An arginine on a helix of NemR, an HTH-type transcriptional repressor, is the landmark of this binding site. Its long, positively charged side chain offers both a surface to lean against and hydrogen-bond donors. Our starting binder is a 63-residue miniprotein that approaches it with two helices and the loop between them.

Target sequence: MAEETVRERILAAAEELYYRKGYAAVGMDELRAAAGVSLRRLYAEFPAKTDIVAAVLERKHGEWESGLTTAVAEAGADPRDRLLAVYGYLEDWFCTDGFRGCAFINAFGELGGTNPEVAAIVREHKSSFQKYMSGLVTESGAPASLAAQLSILAEGAQSTAAISADPQVAVQARGAAEVLIDAAMG

Starting binder: GVEERDRLLPQAFLATEREARANAGKGPWADYDPENVDAEAVDRVFTAAVYRELDRLIAEARR

The two are predicted to dock like this:
Amino acid sequence: MAEETVRERILAAAEELYYRKGYAAVGMDELRAAAGVSLRRLYAEFPAKTDIVAAVLERKHGEWESGLTTAVAEAGADPRDRLLAVYGYLEDWFCTDGFRGCAFINAFGELGGTNPEVAAIVREHKSSFQKYMSGLVTESGAPASLAAQLSILAEGAQSTAAISADPQVAVQARGAAEVLIDAAMG
Amino acid sequence: GVEERDRLLPQAFLATEREARANAGKGPWADYDPENVDAEAVDRVFTAAVYRELDRLIAEARR
């Protein structure tokens, strides 16, 4: 395996701690210790905690984007299967040990009202998802309104699964998506 | 708490960095090198100084 950089080690520790404990509860002392780095090295990589928060969210965005696009690519060429693969991705994700909802929804809830940079990062992430869904819908030939419907459904599934502690919500969301897709594709 | 320490830590860090630069090669900063952030012996001295300054800033803020 490739050697992990100090920056990557800091971001991995921060991602885990912030996701599990929330941002306010994780101080720089705890983060430094978890990452196994000195204060001088930590500040050489990140001038402030807010820079670490932003970098964690950007790292998480890349992981999410890669995971989603891989799942859709594995579904093959059929547009219906590709649309439903989004919900297959959610099902696999919700069943992951330690799932506590969407990191971006959670960050928006905790920090969005007081941290404009975090709010903007979350907005951009969700906009990227909406654009991706729109692309899949365009490929299918279905009306553009299907993209918004499927995006809302996917977002609702994430929050519902997290709050209910029930990954079966993804199965229910997929079933609803099938109804919407079949009606729209005709 | 955690929020107060995170708010004041950058100030404590910068103050300690200025002190170390001004006193490089002297006393507790004998091994300080601004170009080598990974020197373990300096890290212990530096980190201790940062937390002393942080504690001072927290005490000052609570007055």

Every structure and outcome here comes from a computer prediction, with nothing measured at the bench. Each mutant is compared with the baseline, the best design so far. That arginine is the target's R40, and residues belong to the binder unless marked as the target's.

## Mutant 1: T47D

Problem: Would T47D, in the second helix, bind less well than the baseline?

Solution: No, the prediction is about the same. T47 only grazes target L39, while the aspartate rests against target S38 and L39 and hydrogen-bonds to the latter's backbone. D43 also gains a salt bridge to target R40. The contacts don't explain why this brings no gain, and the baseline stays.

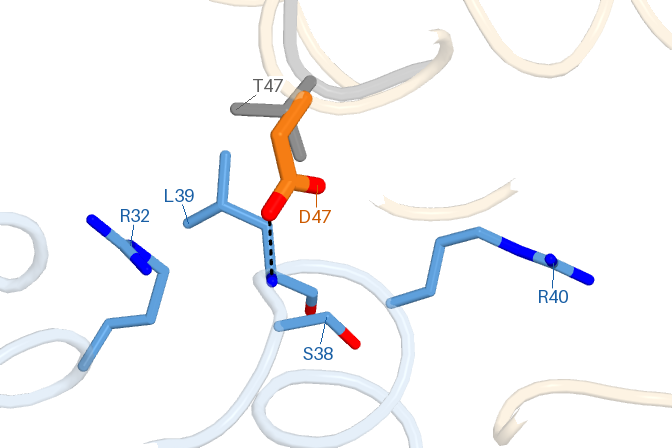
T47D near target R32, S38, L39 and R40, with the old side chain gray, the new one orange and target residues blue. These views use one predicted model apiece and draw its polar contacts as dashes; the description keeps to bonds found in a majority of the models.

## Mutant 2: Y51M

Problem: Briefly, what does Y51M do to binding?

Solution: It impairs predicted binding. Y51, in the second helix, lies against target D29 and L39 and hydrogen-bonds to that aspartate. Methionine keeps only its touch on target D29, so the ring and hydroxyl probably both help.

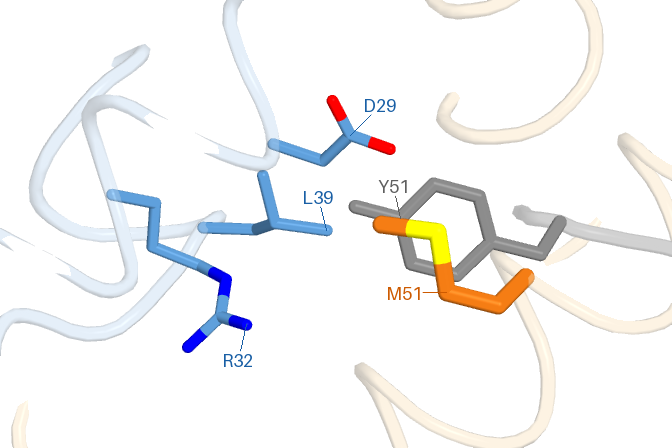
Y51M beside target D29, R32 and L39.

## Mutant 3: V42S

Problem: Is V42S a weaker or stronger partner for NemR?

Solution: Apparently neither, in the model. V42, in the second helix, skims target R40, and serine hydrogen-bonds to it. The loop rearranges its backbone bonds, and R21 comes close to the same arginine. Repulsion between those positive charges may offset the new bond.

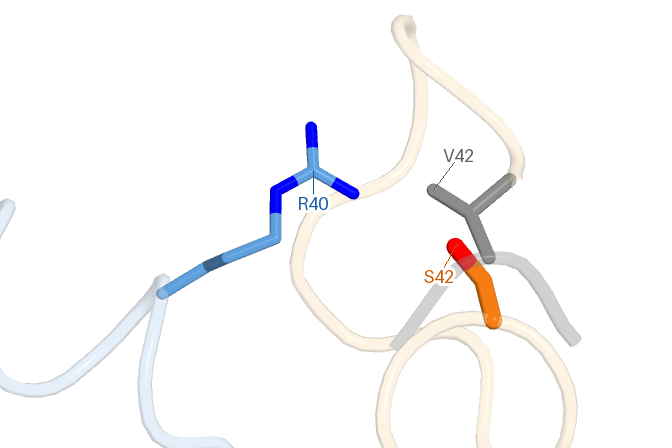
V42S beside target R40.

## Mutant 4: E3A

Problem: Would E3A bind less well than the baseline?

Solution: No, it is expected to bind about as well. Neither glutamate nor alanine makes lasting contact with the target from this spot early in the first helix, so there seems little to lose.

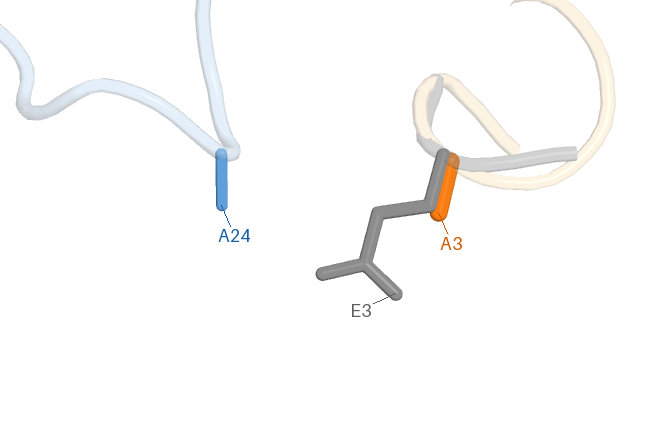
E3A near target A24.

## Mutant 5: Y32Q and V37D

Problem: How do Y32Q and V37D together affect binding?

Solution: They weaken it, by prediction. Loop residues Y32 and V37 both lean on target R40, whereas glutamine just brushes it and aspartate loses touch. The backbone hydrogen bonds from D33 and N36 to that arginine vanish, as does D38's salt bridge to target R41. The loop appears to loosen, though we can't tell which change is responsible.

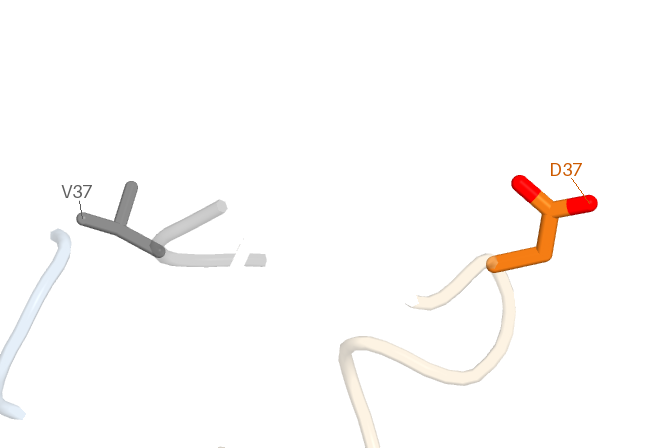
V37D, with the old binder laid onto the new pose and no target residue close enough to draw.

## Mutant 6: V50Y

Problem: Does V50Y make a weaker or stronger partner?

Solution: Neither, the prediction suggests. Like valine, tyrosine meets target L39 from the second helix, and it also reaches target Y43, adding a hydrogen bond. Among other shifts, R5 loses its salt bridge to target D29 and D6 its hold on target G27 and M28. The gains and losses may cancel.

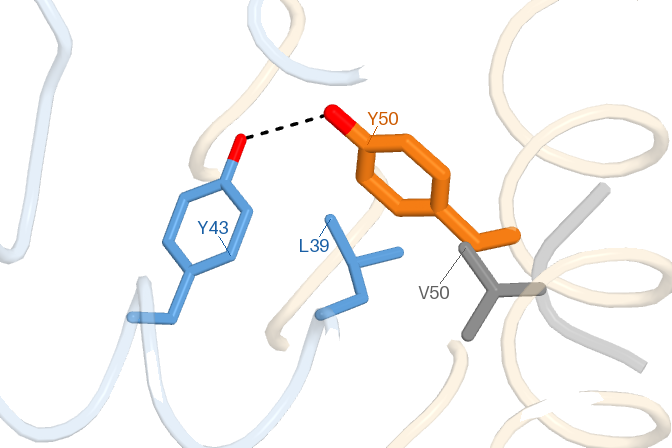
V50Y beside target L39 and Y43.

## Mutant 7: N36R and F46Y

Problem: Would N36R with F46Y bind less well than the baseline?

Solution: Yes, less well in the model. Loop position 36 keeps its backbone bond to target R40, and the ring at 46, in the second helix, still lies against that arginine. Elsewhere, D6 leaves target G27 and F13 leaves target L39. That hints at a shifted fit without singling out either change.

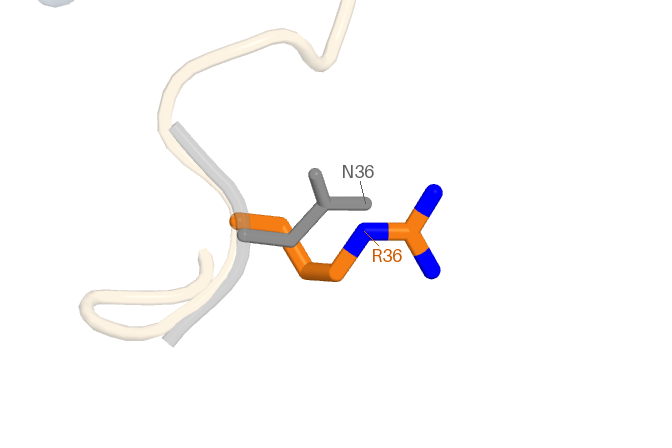
N36R, with no target residue close enough to draw.

## Mutant 8: E3W

Problem: In short, what does E3W mean for binding?

Solution: Predicted binding drops. Tryptophan reaches target A24, where glutamate had no lasting partner, while R5 loses its salt bridge to target D29. Since alanine was tolerated here, the bulky ring may be nudging the first helix out of place.

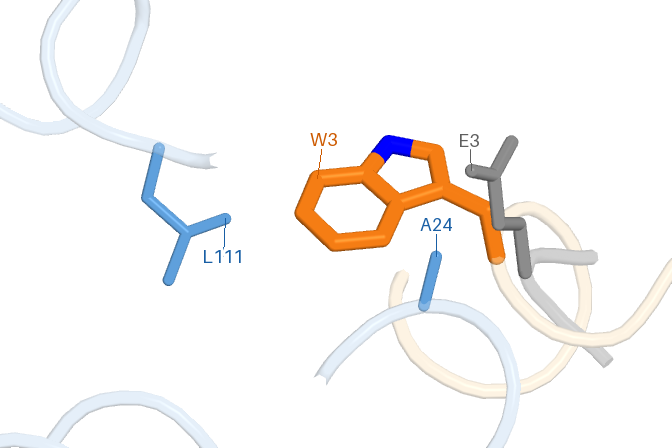
E3W near target A24 and L111.

## Mutant 9: D43N

Problem: Is D43N a weaker or stronger partner?

Solution: Stronger, the model suggests. D43, in the second helix, simply rests against target S38. Asparagine fits against both target S38 and R40 and hydrogen-bonds to each. Its neutral amide can donate as well as accept hydrogen bonds, which may suit this spot better than a carboxylate. D43N joins the baseline.

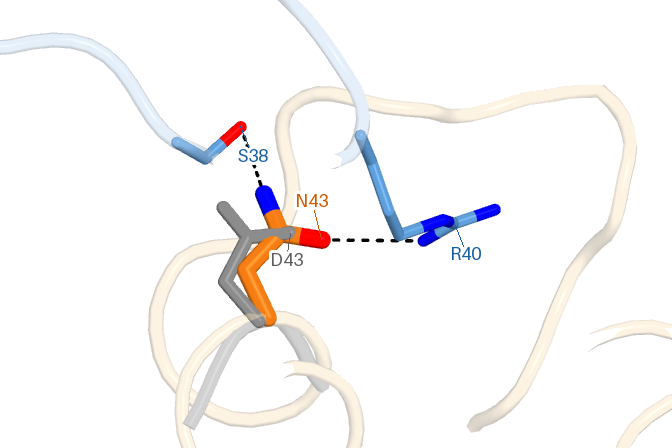
D43N beside target S38 and R40.

## Mutant 10: L9I and F13L

Problem: Would L9I with F13L bind less well than the new baseline?

Solution: Yes, the pair is predicted to bind less well. In the first helix, L9 covers target M28 and Y43, and F13 spans target L39, R40 and Y43. Each replacement reaches only target Y43. Both are still hydrophobic, so shape and reach probably matter, though their effects can't be separated.

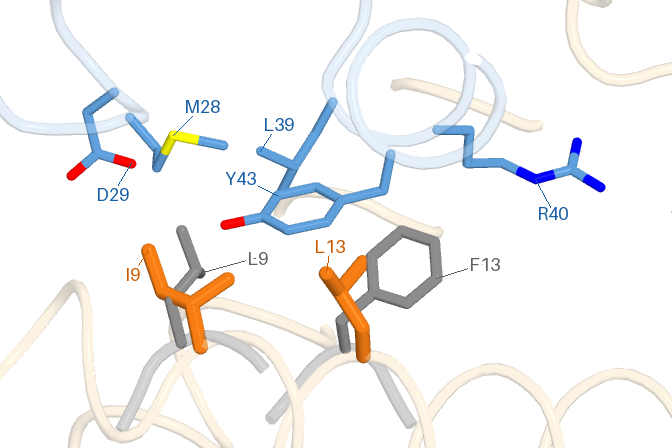
L9I and F13L near target M28, D29, L39, R40 and Y43.

## Mutant 11: Y51M with N43 in place

Problem: What does Y51M do to binding on this baseline?

Solution: It severely impairs predicted binding. Here Y51 hydrogen-bonds to target R32 as well as D29, and still lies against target L39. Methionine can't replace those hydroxyl bonds, a plausible cause, but the model finds no reliable placement for this mutant, so its contacts are unknown.

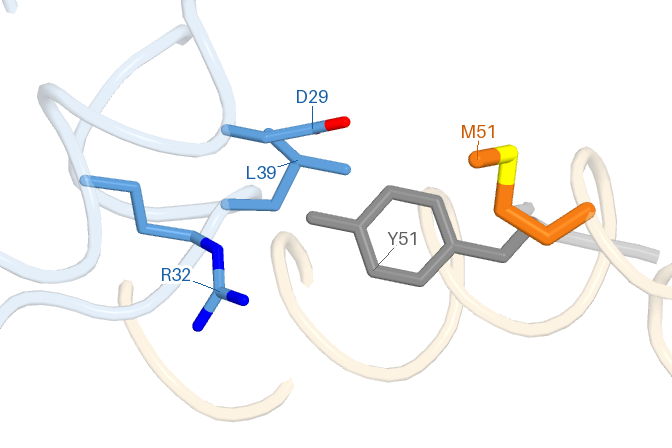
Y51M laid onto the earlier design's pose, near target D29, R32 and L39.

## Mutant 12: F13E

Problem: Is F13E a weaker or stronger partner?

Solution: Much weaker, by prediction. Glutamate keeps contact with target Y43 but gives up the ring's hold on target L39 and R40. A new salt bridge from E17 to target R40 doesn't make up for it. This largely nonpolar patch seems to prefer a broad ring to a charge.

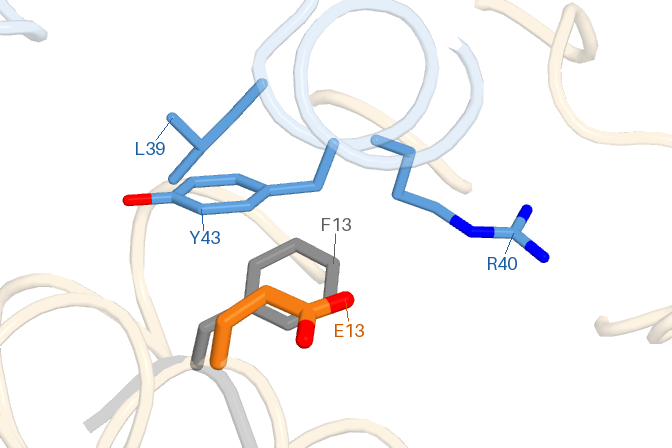
F13E beside target L39, R40 and Y43.

## Mutant 13: D38I

Problem: Would D38I bind less well than the baseline?

Solution: Yes, weaker binding is expected. D38, in the loop, forms a salt bridge with target R41, which isoleucine merely grazes. Losing that charge pair is the likely cost.

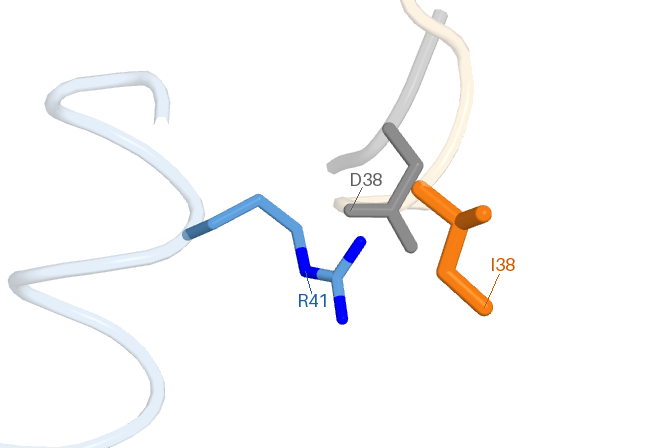
D38I beside target R41.

## Mutant 14: V42W

Problem: Briefly, how does V42W affect binding?

Solution: It sharply reduces predicted binding. Tryptophan presses against target R40, which valine only skimmed, and P34 gains a backbone bond there. However, both Y32 and N43 lose their hold on that arginine. Small serine was tolerated at 42, so the large ring probably crowds out better partners.

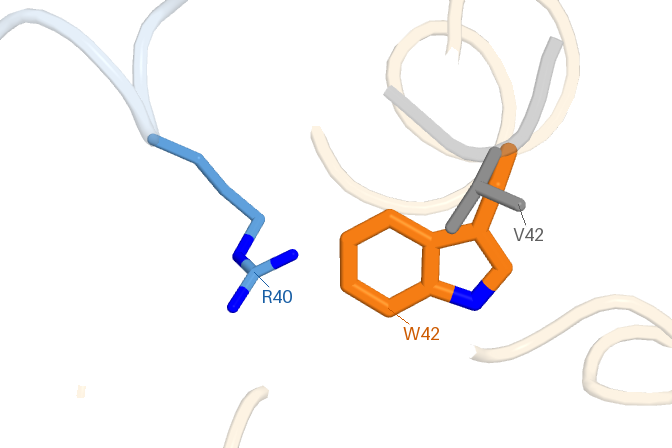
V42W beside target R40.

## Mutant 15: P10L and T47D

Problem: Do P10L and T47D together make a weaker or stronger partner?

Solution: Stronger, it appears from the model. In the first helix, leucine settles against target Y43, which proline hardly reached. D47 again meets target S38 and L39, with a hydrogen bond to the latter's backbone. V2 also finds target A25, and D6 leans on target M28.

Leucine offers more nonpolar surface and generally suits a helix better than proline. Still, P10L is never tested alone, and T47D was neutral on a different baseline, so the credit belongs to the pair. Both join the baseline.

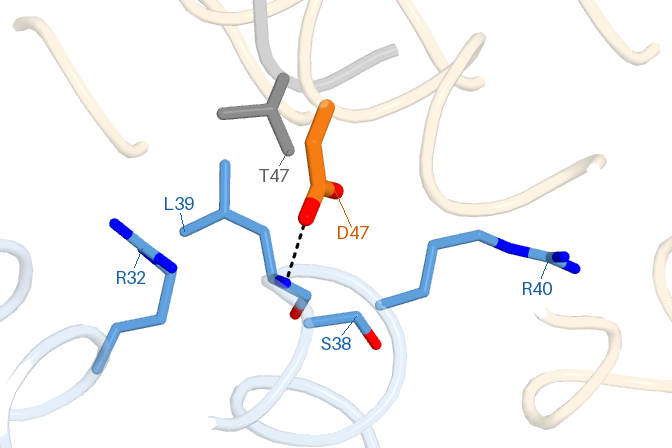
T47D near target R32, S38, L39 and R40.

## Mutant 16: Y32F and V50R

Problem: Would Y32F with V50R bind less well than this baseline?

Solution: Yes, far less well by prediction, and with no trustworthy bound structure. Y32F removes a hydroxyl from the ring beside target R40, while V50R puts a charge where valine met target L39. Burying an arginine there could be costly, but neither change is isolated.

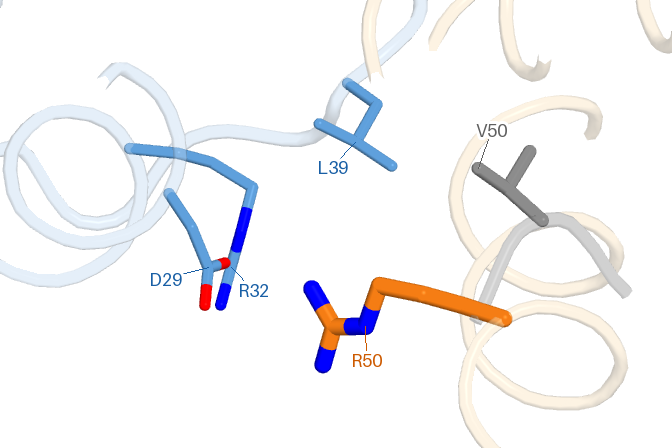
V50R laid onto the earlier design's pose, near target D29, R32 and L39.

## Mutant 17: Y32G

Problem: What does Y32G do to binding?

Solution: It lowers predicted binding. Glycine has no side chain to lay against target R40. As in mutant 5, the D33 and N36 backbone bonds to that arginine disappear, along with D38's salt bridge to target R41. This single change suggests that Y32 holds the surrounding loop in position.

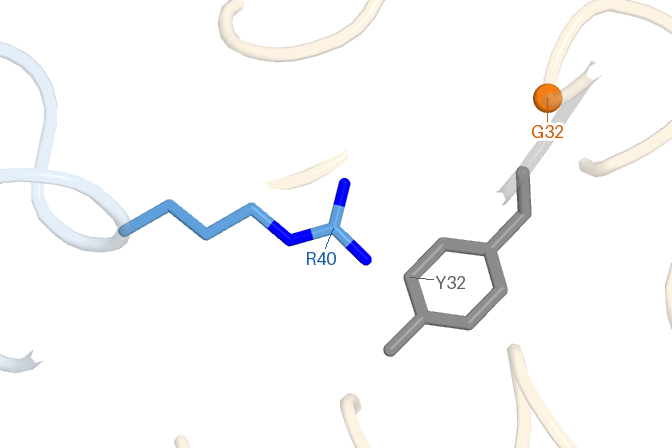
Y32G beside target R40.

## Mutant 18: R5N

Problem: Is R5N a weaker or stronger partner?

Solution: Apparently neither, as modelled. R5, in the first helix, forms a salt bridge with target D29, while asparagine makes no lasting contact. That bridge seems dispensable, so its loss alone is unlikely to explain the E3W result. The baseline keeps R5.

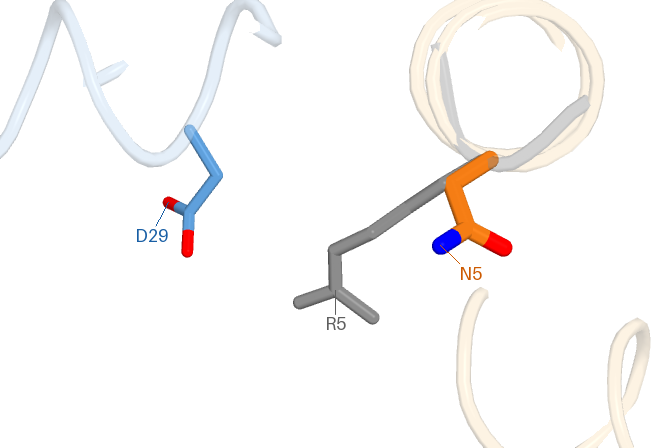
R5N near target D29.

## What NemR wants from a binder

The best design carries P10L, D43N and T47D. It is predicted to bind far better than the start, with a confidently modelled interface.

Final binder: GVEERDRLLLQAFLATEREARANAGKGPWADYDPENVDAEAVNRVFDAAVYRELDRLIAEARR

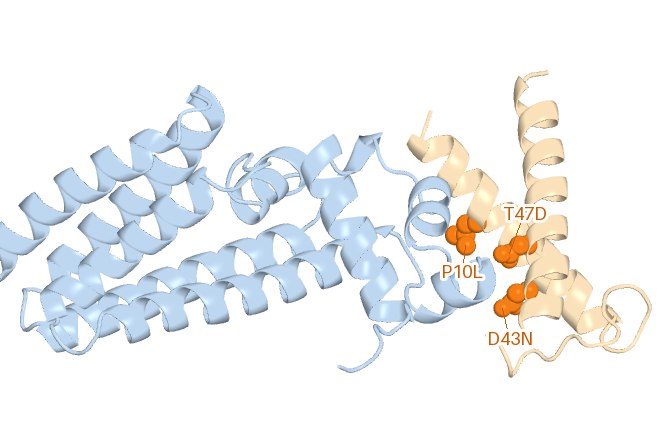
The final complex, with the target pale blue, the binder pale orange and side chains that differ from the start as orange spheres.

The predictions favor surrounding target R40 with the rings of F13, Y32 and F46, supported by V37 and the loop's backbone. A neutral amide at 43 links that arginine to target S38, and an acid at 38 pairs with target R41.

Over target M28, L39 and Y43, they favor nonpolar side chains with enough reach, such as L9, F13 and V50. L10 and D47 are supported as a pair. Position 51 prefers tyrosine, whose ring meets target L39 while its hydroxyl serves target D29 and R32.

The predictions discourage tryptophan at 3 or 42, an acid at 13, methionine at 51, and stripping away Y32's ring or D38's charge. Small side chains at 3 and 42, or asparagine at 5, make little difference. A new contact is worth having only if the fit around it survives.